Q: A mostly helical surface offers a greasy strip hemmed in by charged side chains, lysines and arginines on some flanks, glutamates on others. How does a nanobody cover the grease without leaving those charges unanswered? The target is the DUF507 domain-containing protein from an unclassified candidate division Zixibacteria bacterium.
Target sequence: MQRFVNYFDYLEEEIKLKKLQRIADVLCFLIVRKKLSIPEAEEKIQEARREAQEIVPDQMETFDLIYTNRFRRLIDQYLKRPPSPK
Starting nanobody: QVKLEESGGGLVQAGGSLRLSCAASERTINDYAMAWFRQAPGAEREFVAVISLLGIVTYYADSVKGRFTISRDNAKVTVYLQMNNLKREDTAVYFCAVYVGTGGNLGEEAFAYWGQGTQVTVSS

The predicted pose of the binder on its target:
Amino acid sequence: MQRFVNYFDYLEEEIKLKKLQRIADVLCFLIVRKKLSIPEAEEKIQEARREAQEIVPDQMETFDLIYTNRFRRLIDQYLKRPPSPK
Amino acid sequence: QVKLEESGGGLVQAGGSLRLSCAASERTINDYAMAWFRQAPGAEREFVAVISLLGIVTYYADSVKGRFTISRDNAKVTVYLQMNNLKREDTAVYFCAVYVGTGGNLGEEAFAYWGQGTQVTVSS
Repeated sequence: MQRFVNYFDYLEEEIKLKKLQRIADVLCFLIVRKKLSIPEAEEKIQEARREAQEIVPDQMETFDLIYTNRFRRLIDQYLKRPPSPK
Repeated sequence: QVKLEESGGGLVQAGGSLRLSCAASERTINDYAMAWFRQAPGAEREFVAVISLLGIVTYYADSVKGRFTISRDNAKVTVYLQMNNLKREDTAVYFCAVYVGTGGNLGEEAFAYWGQGTQVTVSS
């Protein structure tokens, strides 16, 4: 059975999702550019989580599953990258 | 249409301080990350600092880290750049812009609504 969501509820959720994406984009940029040490990257993740808490306090589990895992993967890829085998 | 207006530039001696302001015409700007860029004569525009929507996440170019502080006051729809211990290489036109991109791209093309810029000149 399909749940009905009125237009204003949908629009509010879309605005929140866009805000989270904008926070995430800043952090993703910092990690990809290799401008942060690993401790600095962890600190920025906590800053981003605090900002997300202000926007979606009731959806932090979802934020962690989607965005925090993405940030950790980027840290592994860009900041912890092992030397290429020859 | 959204307009950004920079102010607070001027002539300052090396070691001095200035505070730049970027006032936005629309409150919707409070929902976006904002950045400062600068351009010296004959150079490409370069990133200076970025601030998240609520001001909690910030980042600085290495050349200004520890000397410049980006902040925002969303009640005034204004972003600031506090510039301390200014050096001759900080001489440039400073621009603010709104992040409108997606997917972690923070290159110049991901920013829009560029202000007209404010001149900062640092003398010896």

A: Both structures and outcomes here are computed; nothing has been measured at the bench. Residue numbers simply count along each chain, not by an antibody scheme. On the target, Val26, Phe29 and Leu30 form the core of the strip, with Lys19, Arg22, Lys35 and Lys44 on the basic side and Glu40, Glu47, Glu51 and Glu54 on the acidic side. In the starting model, the binder's CDR2 runs along Glu51, its Tyr59 covers target Leu30, and its CDR3 reaches target Asp25 and Phe29 through Tyr99 and Leu106. Binder Lys65 pairs with target Glu40.

Q: Binder Gly55 sits in CDR2, near target Glu51. What does tyrosine in place of Gly55 do?

A: The variant is inferior by the score, so the start remains the running best. Gly55 makes only marginal contact with target Glu51, and the model cannot place Tyr55 reliably. A bulky ring may simply be hard to fit where glycine has no side chain at all.

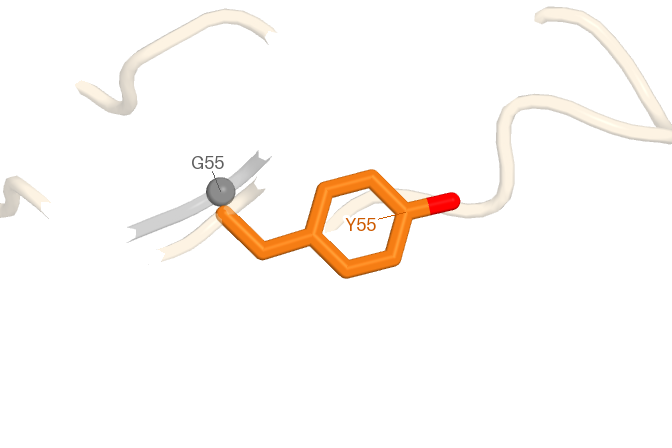
Tyrosine in place of binder Gly55, with the old side chain gray and the new one orange; no target residue (blue elsewhere) is close enough to be drawn. Here and below, any dashes link polar atoms that lie close in one sampled model; the text counts only contacts that most of the models share.

Q: Next, in CDR3: isoleucine in place of Gly104, a residue grazing target Asp25, Cys28 and Phe29.

A: This variant is far superior by the score and becomes the running best. Oddly, Ile104 itself holds no steady contact with the target. Around it, binder Leu53 gains target Ile23 and binder Tyr99 gains target Val26, while binder Asp31 no longer lies against target Lys19. Those shifts hardly explain so large a gain; a less flexible loop than glycine allows is one possible inference.

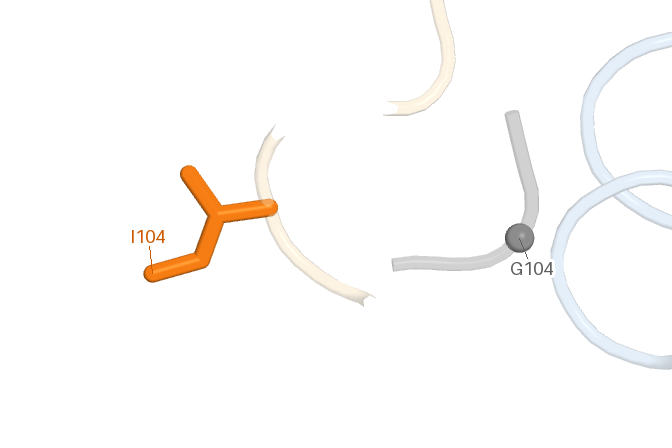
Isoleucine in place of binder Gly104, the old binder laid onto the new pose; no target residue is close enough to be drawn.

Q: Three replacements together: methionine in place of Tyr32 in CDR1, with alanine in place of Ser52 and glycine in place of Leu54, both in CDR2.

A: Far inferior by the score; the running best stands. Before the change, binder Tyr32 hydrogen-bonds to target Arg22 and rests against it, Ser52 hydrogen-bonds to target Glu51, and Leu54 covers target Glu51, Glu54 and Ile55. None of the three new residues gets a reliable placement. The set removes polar groups and greasy surface at once, which may be the cause, but nothing here divides the blame.

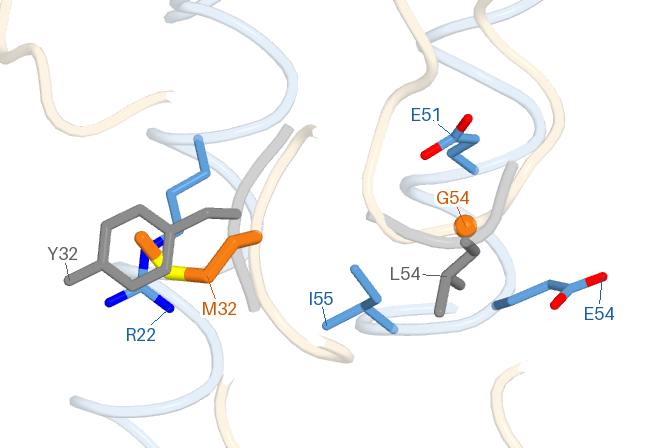
Glycine in place of binder Leu54 and methionine in place of binder Tyr32, near target Arg22, Glu51, Glu54 and Ile55.

Q: And Leu54 by itself, with valine in its place?

A: That is far inferior by the score too, and it is not carried forward. Val54 keeps the hydrogen bond from its backbone to target Glu51 and still touches target Glu51 and Ile55, but loses target Glu54. Elsewhere, binder Ile104 gains target Val32. Valine's smaller side chain covers less, though the size of the drop exceeds anything these contacts show.

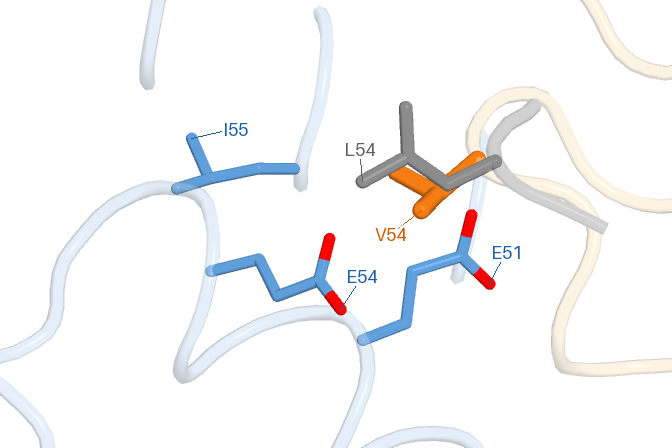
Valine in place of binder Leu54, near target Glu51, Glu54 and Ile55.

Q: Another trio: leucine in place of Ile56 and of Tyr59, both in CDR2, and serine in place of Tyr99 in CDR3.

A: The variant is far inferior by the score, leaving the running best unchanged. Binder Ile56 had lain against target Glu47, Arg50 and Glu51; Tyr59 against target Leu30, Lys35 and Leu36, with a side-chain hydrogen bond to the backbone of Lys35; Tyr99 against target Asp25, Val26 and Phe29. All three replacements are placed without confidence. Small, polar serine is a poor substitute for a ring over greasy residues, a plausible but unisolated reason.

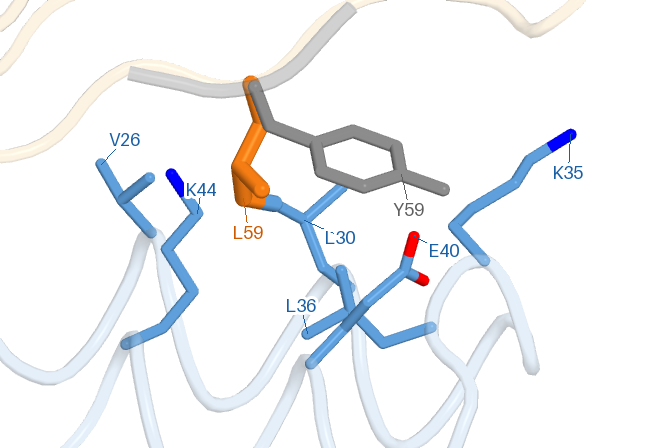
Leucine in place of binder Tyr59, near target Val26, Leu30, Lys35, Leu36, Glu40 and Lys44.

Q: What about histidine in place of Leu106, the CDR3 residue now resting on target Val32?

A: Superior by the score, and the new running best. His106 trades target Val32 for Cys28 and adds a hydrogen bond to target Arg70. Binder Phe47 gains target Phe29 and Arg33, and binder Val50 gains target Val26; against that, Leu54 loses target Glu54 and Tyr99 loses target Val26. Histidine's ring is both aromatic and polar, which may suit a spot where grease meets charge.

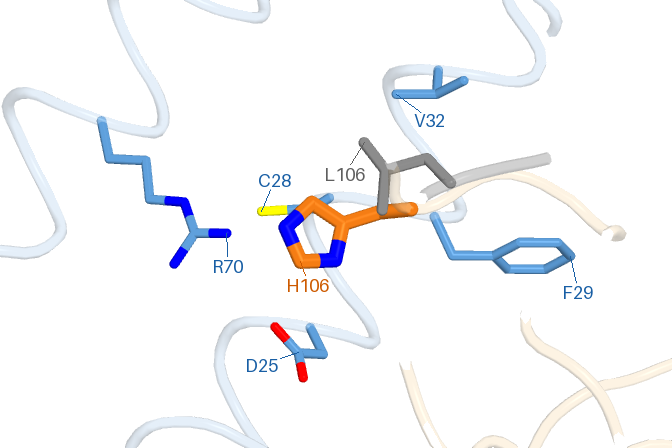
Histidine in place of binder Leu106, near target Asp25, Cys28, Phe29, Val32 and Arg70.

Q: Leucine in place of Ile56 appeared earlier in a trio. How does it fare alone?

A: It is level by the score, and the running best is kept. Leu56 holds the same target neighbours, Arg50 and Glu51, and adds a backbone hydrogen bond to Glu51, as does binder Gly55. Binder Val50 loses target Val26. The two side chains are similar in size and greasiness, so a tie is unsurprising, and this replacement is an unlikely culprit for the trio's result.

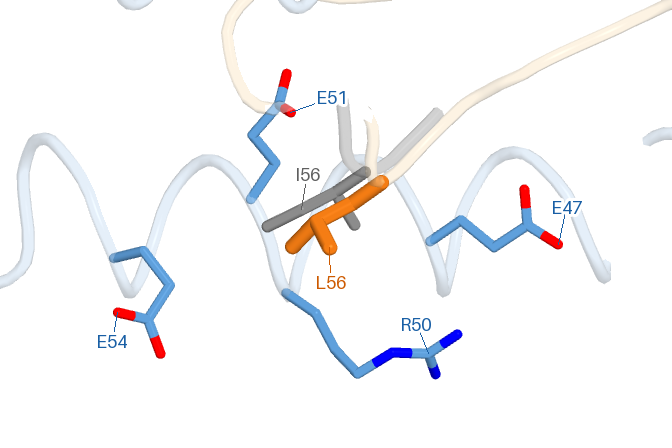
Leucine in place of binder Ile56, near target Glu47, Arg50, Glu51 and Glu54.

Q: Back to position 54, with phenylalanine in place of Leu54.

A: The variant is inferior by the score and is set aside. Phe54 keeps the backbone hydrogen bond to target Glu51 and touches Glu51, Glu54 and Ile55, more than leucine does at this stage. Yet binder Phe47 loses target Phe29 and binder Val50 loses target Val26, even as Tyr99 gains target Val26 and Gly103 gains a backbone-to-backbone hydrogen bond with target Phe29. The larger ring may cost contacts over the greasy strip.

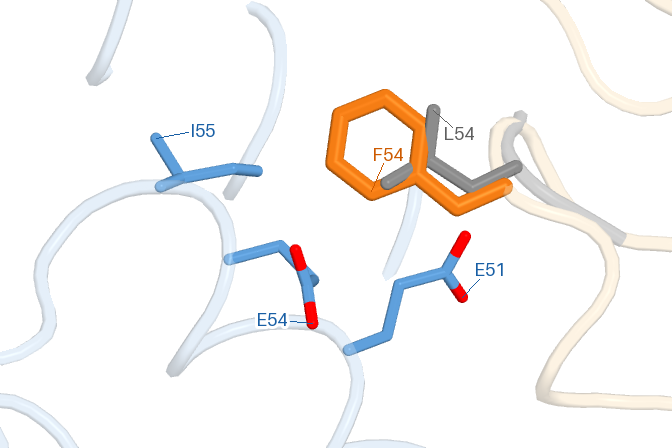
Phenylalanine in place of binder Leu54, near target Glu51, Glu54 and Ile55.

Q: In CDR3, leucine in place of Tyr99, which lies against target Asp25 and Phe29?

A: Superior by the score, so Leu99 joins the running best. It stays on target Asp25 and exchanges Phe29 for Val26, while binder Asp31 loses its backbone hydrogen bond to target Arg22. A plausible reason is that a purely greasy side chain suits Val26 better than tyrosine with its polar hydroxyl.

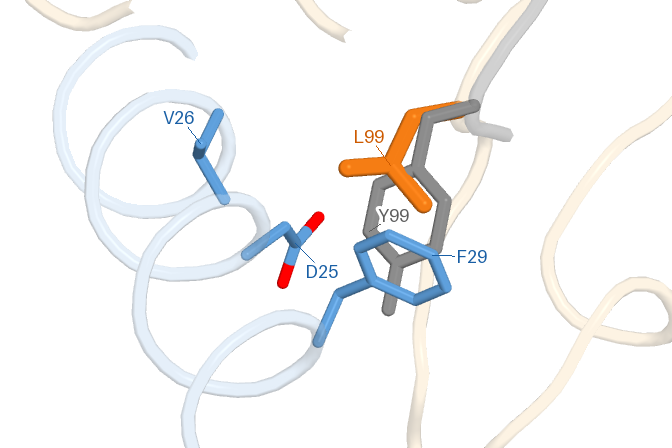
Leucine in place of binder Tyr99, near target Asp25, Val26 and Phe29.

Q: Phenylalanine in place of Ser52, the CDR2 residue hydrogen-bonded to target Glu51?

A: This one is inferior by the score; serine stays. Phe52 touches target Val26, Leu27, Leu30, Ala48 and Glu51 but gives up the hydrogen bond. Its neighbours shift as well: binder Leu54 gains target Glu54, Val57 swaps target Ala48 for Glu51, Tyr59 gains Lys44, and Ile56 loses Glu47. More greasy contact apparently does not repay the lost polar partner for a charged glutamate.

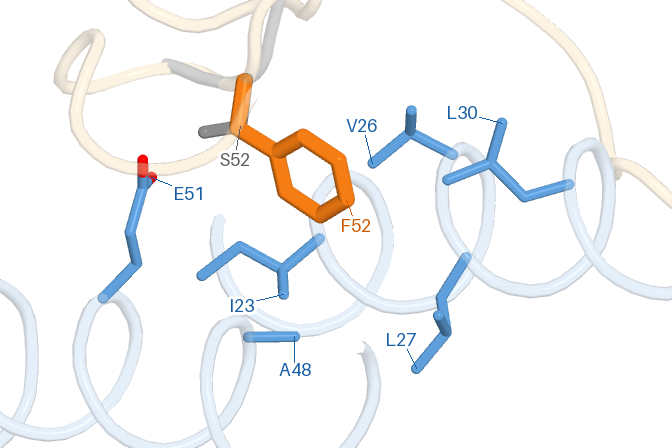
Phenylalanine in place of binder Ser52, near target Ile23, Val26, Leu27, Leu30, Ala48 and Glu51.

Q: And phenylalanine in place of Tyr59, which now sits on target Leu30 and Leu36?

A: No real difference by the score, and the running best is retained. Phe59 keeps both leucines and adds target Lys35; binder His106 gains target Arg33. The ring seems to matter more here than the hydroxyl.

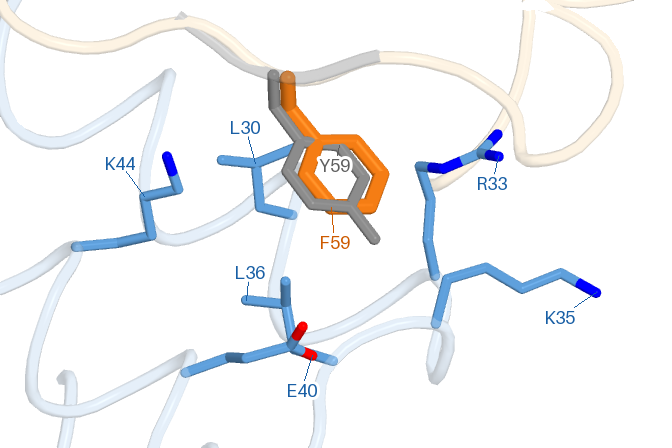
Phenylalanine in place of binder Tyr59, near target Leu30, Arg33, Lys35, Leu36, Glu40 and Lys44.

Q: Glycine in place of Thr102, in CDR3?

A: Equal by the score, so threonine remains. Neither residue holds a steady contact with the target, which fits the lack of effect.

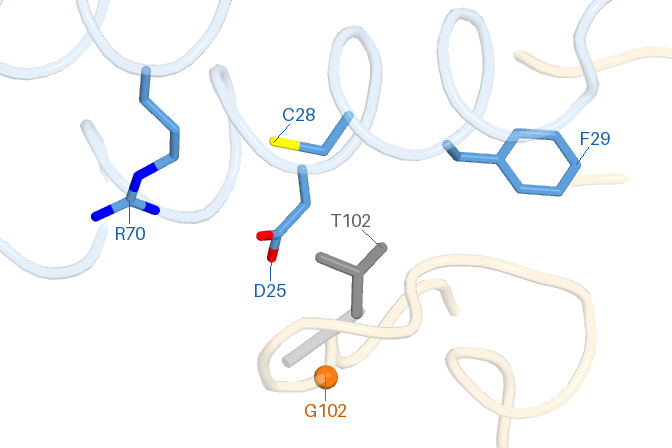
Glycine in place of binder Thr102, near target Asp25, Cys28, Phe29 and Arg70.

Q: Now three at once: histidine in place of Leu54 and of Tyr59 in CDR2, and tryptophan in place of His106 in CDR3.

A: The combination is superior by the score and becomes the running best. His54 retains leucine's contacts with target Glu51 and Ile55, including the backbone hydrogen bond to Glu51. His59 covers target Leu30, Lys35, Leu36, Glu40 and Lys44, and its side chain hydrogen-bonds to the backbone of Lys35. Trp106 goes from target Val32 alone to Asp25, Cys28, Phe29, Val32 and Arg33. Binder Phe47 gains Leu30 and Lys35 but drops Arg33, Val50 gains Leu30, and Leu53 loses its backbone hydrogen bond to Glu51 and its contact with Ile55. Tryptophan's broad aromatic surface suits a greasy patch, but the gain belongs to the set.

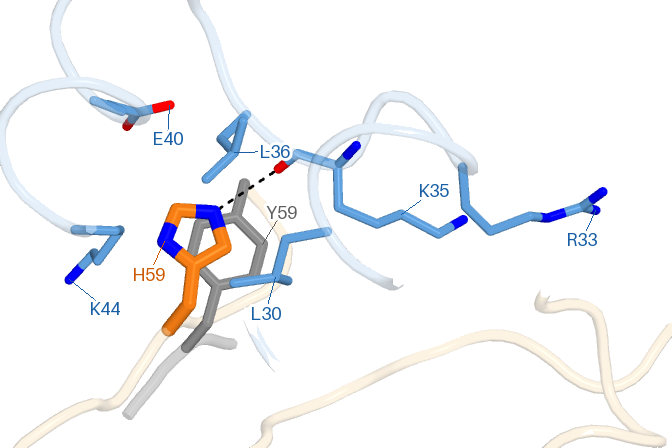
Histidine in place of binder Tyr59, near target Leu30, Arg33, Lys35, Leu36, Glu40 and Lys44.

Q: Position 55 again, with threonine in place of Gly55?

A: A tie by the score; glycine is kept. Thr55, like glycine, only grazes target Glu51, though binder Val57 gains a backbone hydrogen bond to that glutamate. Threonine is much smaller than tyrosine, which may be why it is tolerated.

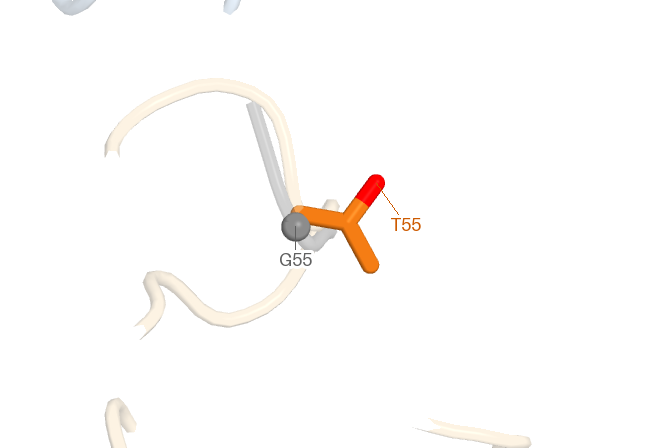
Threonine in place of binder Gly55; no target residue is close enough to be drawn.

Q: Valine in place of Leu53, arginine in place of His59, and proline in place of Gly101?

A: Far inferior by the score, so none is carried forward. Binder Leu53 had covered target Lys19, Arg22 and Ile23, His59 its five neighbours, and Gly101 only the edge of Asp25. The new residues have no dependable placement. Arginine's positive charge near target Lys35 and Lys44 may hurt, but the three effects cannot be separated.

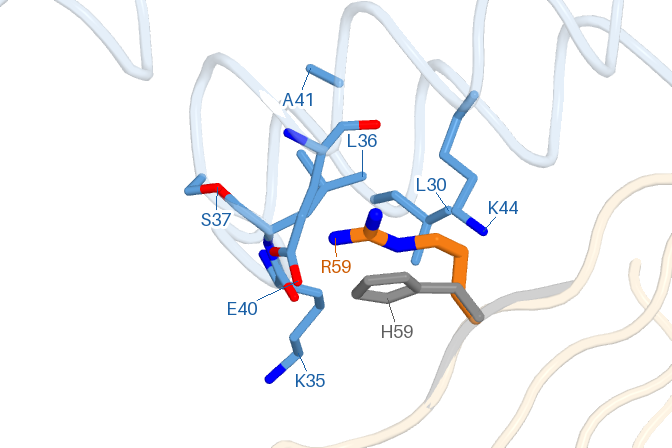
Arginine in place of binder His59, the variant laid onto the earlier design's pose, near target Leu30, Lys35, Leu36, Ser37, Glu40, Ala41 and Lys44.

Q: Arginine in place of Ser52, lysine in place of Leu53, and proline in place of Leu99?

A: Again far inferior by the score; the running best holds. The replacements put at risk Ser52's hydrogen bond to target Glu51, Leu53's cover of Lys19, Arg22 and Ile23, and Leu99's contact with Asp25 and Val26, and none is placed reliably. Lysine beside target Lys19 and Arg22 sets like charges together, a likely but unproven contributor.

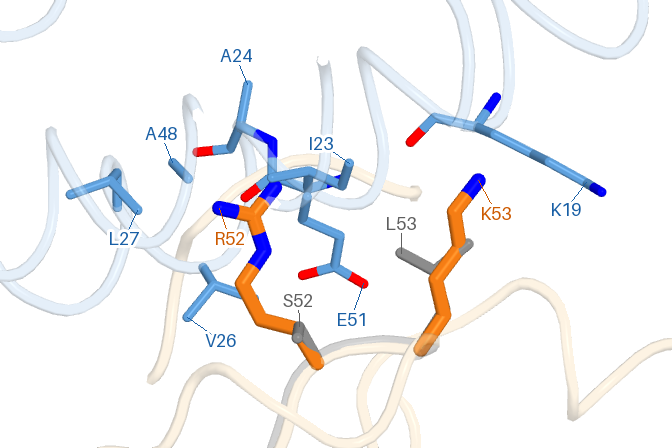
Arginine in place of binder Ser52 and lysine in place of binder Leu53, the variant laid onto the earlier design's pose, near target Lys19, Ile23, Ala24, Val26, Leu27, Ala48 and Glu51.

Q: Which design is the overall best?

A: It is the one carrying His54, His59, Leu99, Ile104 and Trp106, far superior to the start by the score, with a confidently modelled interface.
Final nanobody: QVKLEESGGGLVQAGGSLRLSCAASERTINDYAMAWFRQAPGAEREFVAVISLHGIVTHYADSVKGRFTISRDNAKVTVYLQMNNLKREDTAVYFCAVLVGTGINWGEEAFAYWGQGTQVTVSS

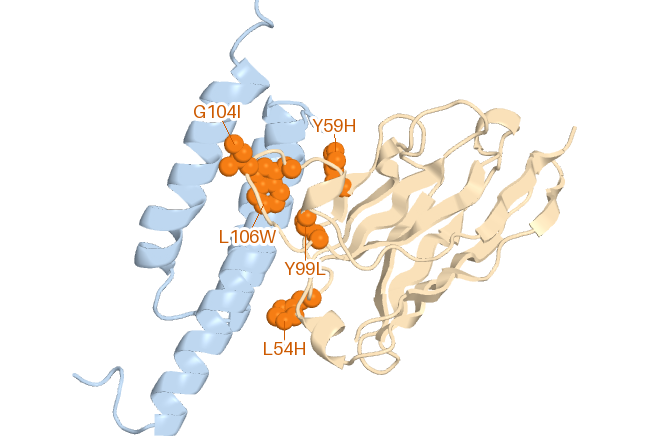
The whole final complex, target pale blue and binder pale orange, with side chains that differ from the start as orange spheres.

Q: So what does this target want from a binder?

A: The predictions favor greasy side chains over the strip: leucine at binder position 99 for target Val26, and a broad aromatic at 106 for Phe29 and Val32, though tryptophan's benefit is not isolated. Position 59 favors a ring, with tyrosine and phenylalanine equivalent and histidine seen only within a favorable set. Position 56 accepts isoleucine or leucine.

Along target Glu51, they favor keeping Ser52 for its hydrogen bond. At 54, valine and phenylalanine both lose to leucine, while histidine is supported only as part of a set. Leu53 is best left greasy beside Lys19 and Arg22, and Lys65 still pairs with Glu40. Isoleucine at 104 helps greatly without steady contact, for reasons the model leaves open.

What to avoid is a large ring at 55 and, more tentatively, added positive charge at 52, 53 or 59 and proline at 99 or 101, since those appear only in failing combinations. One blemish persists: binder Asp62 sits near target Glu40, like charge facing like.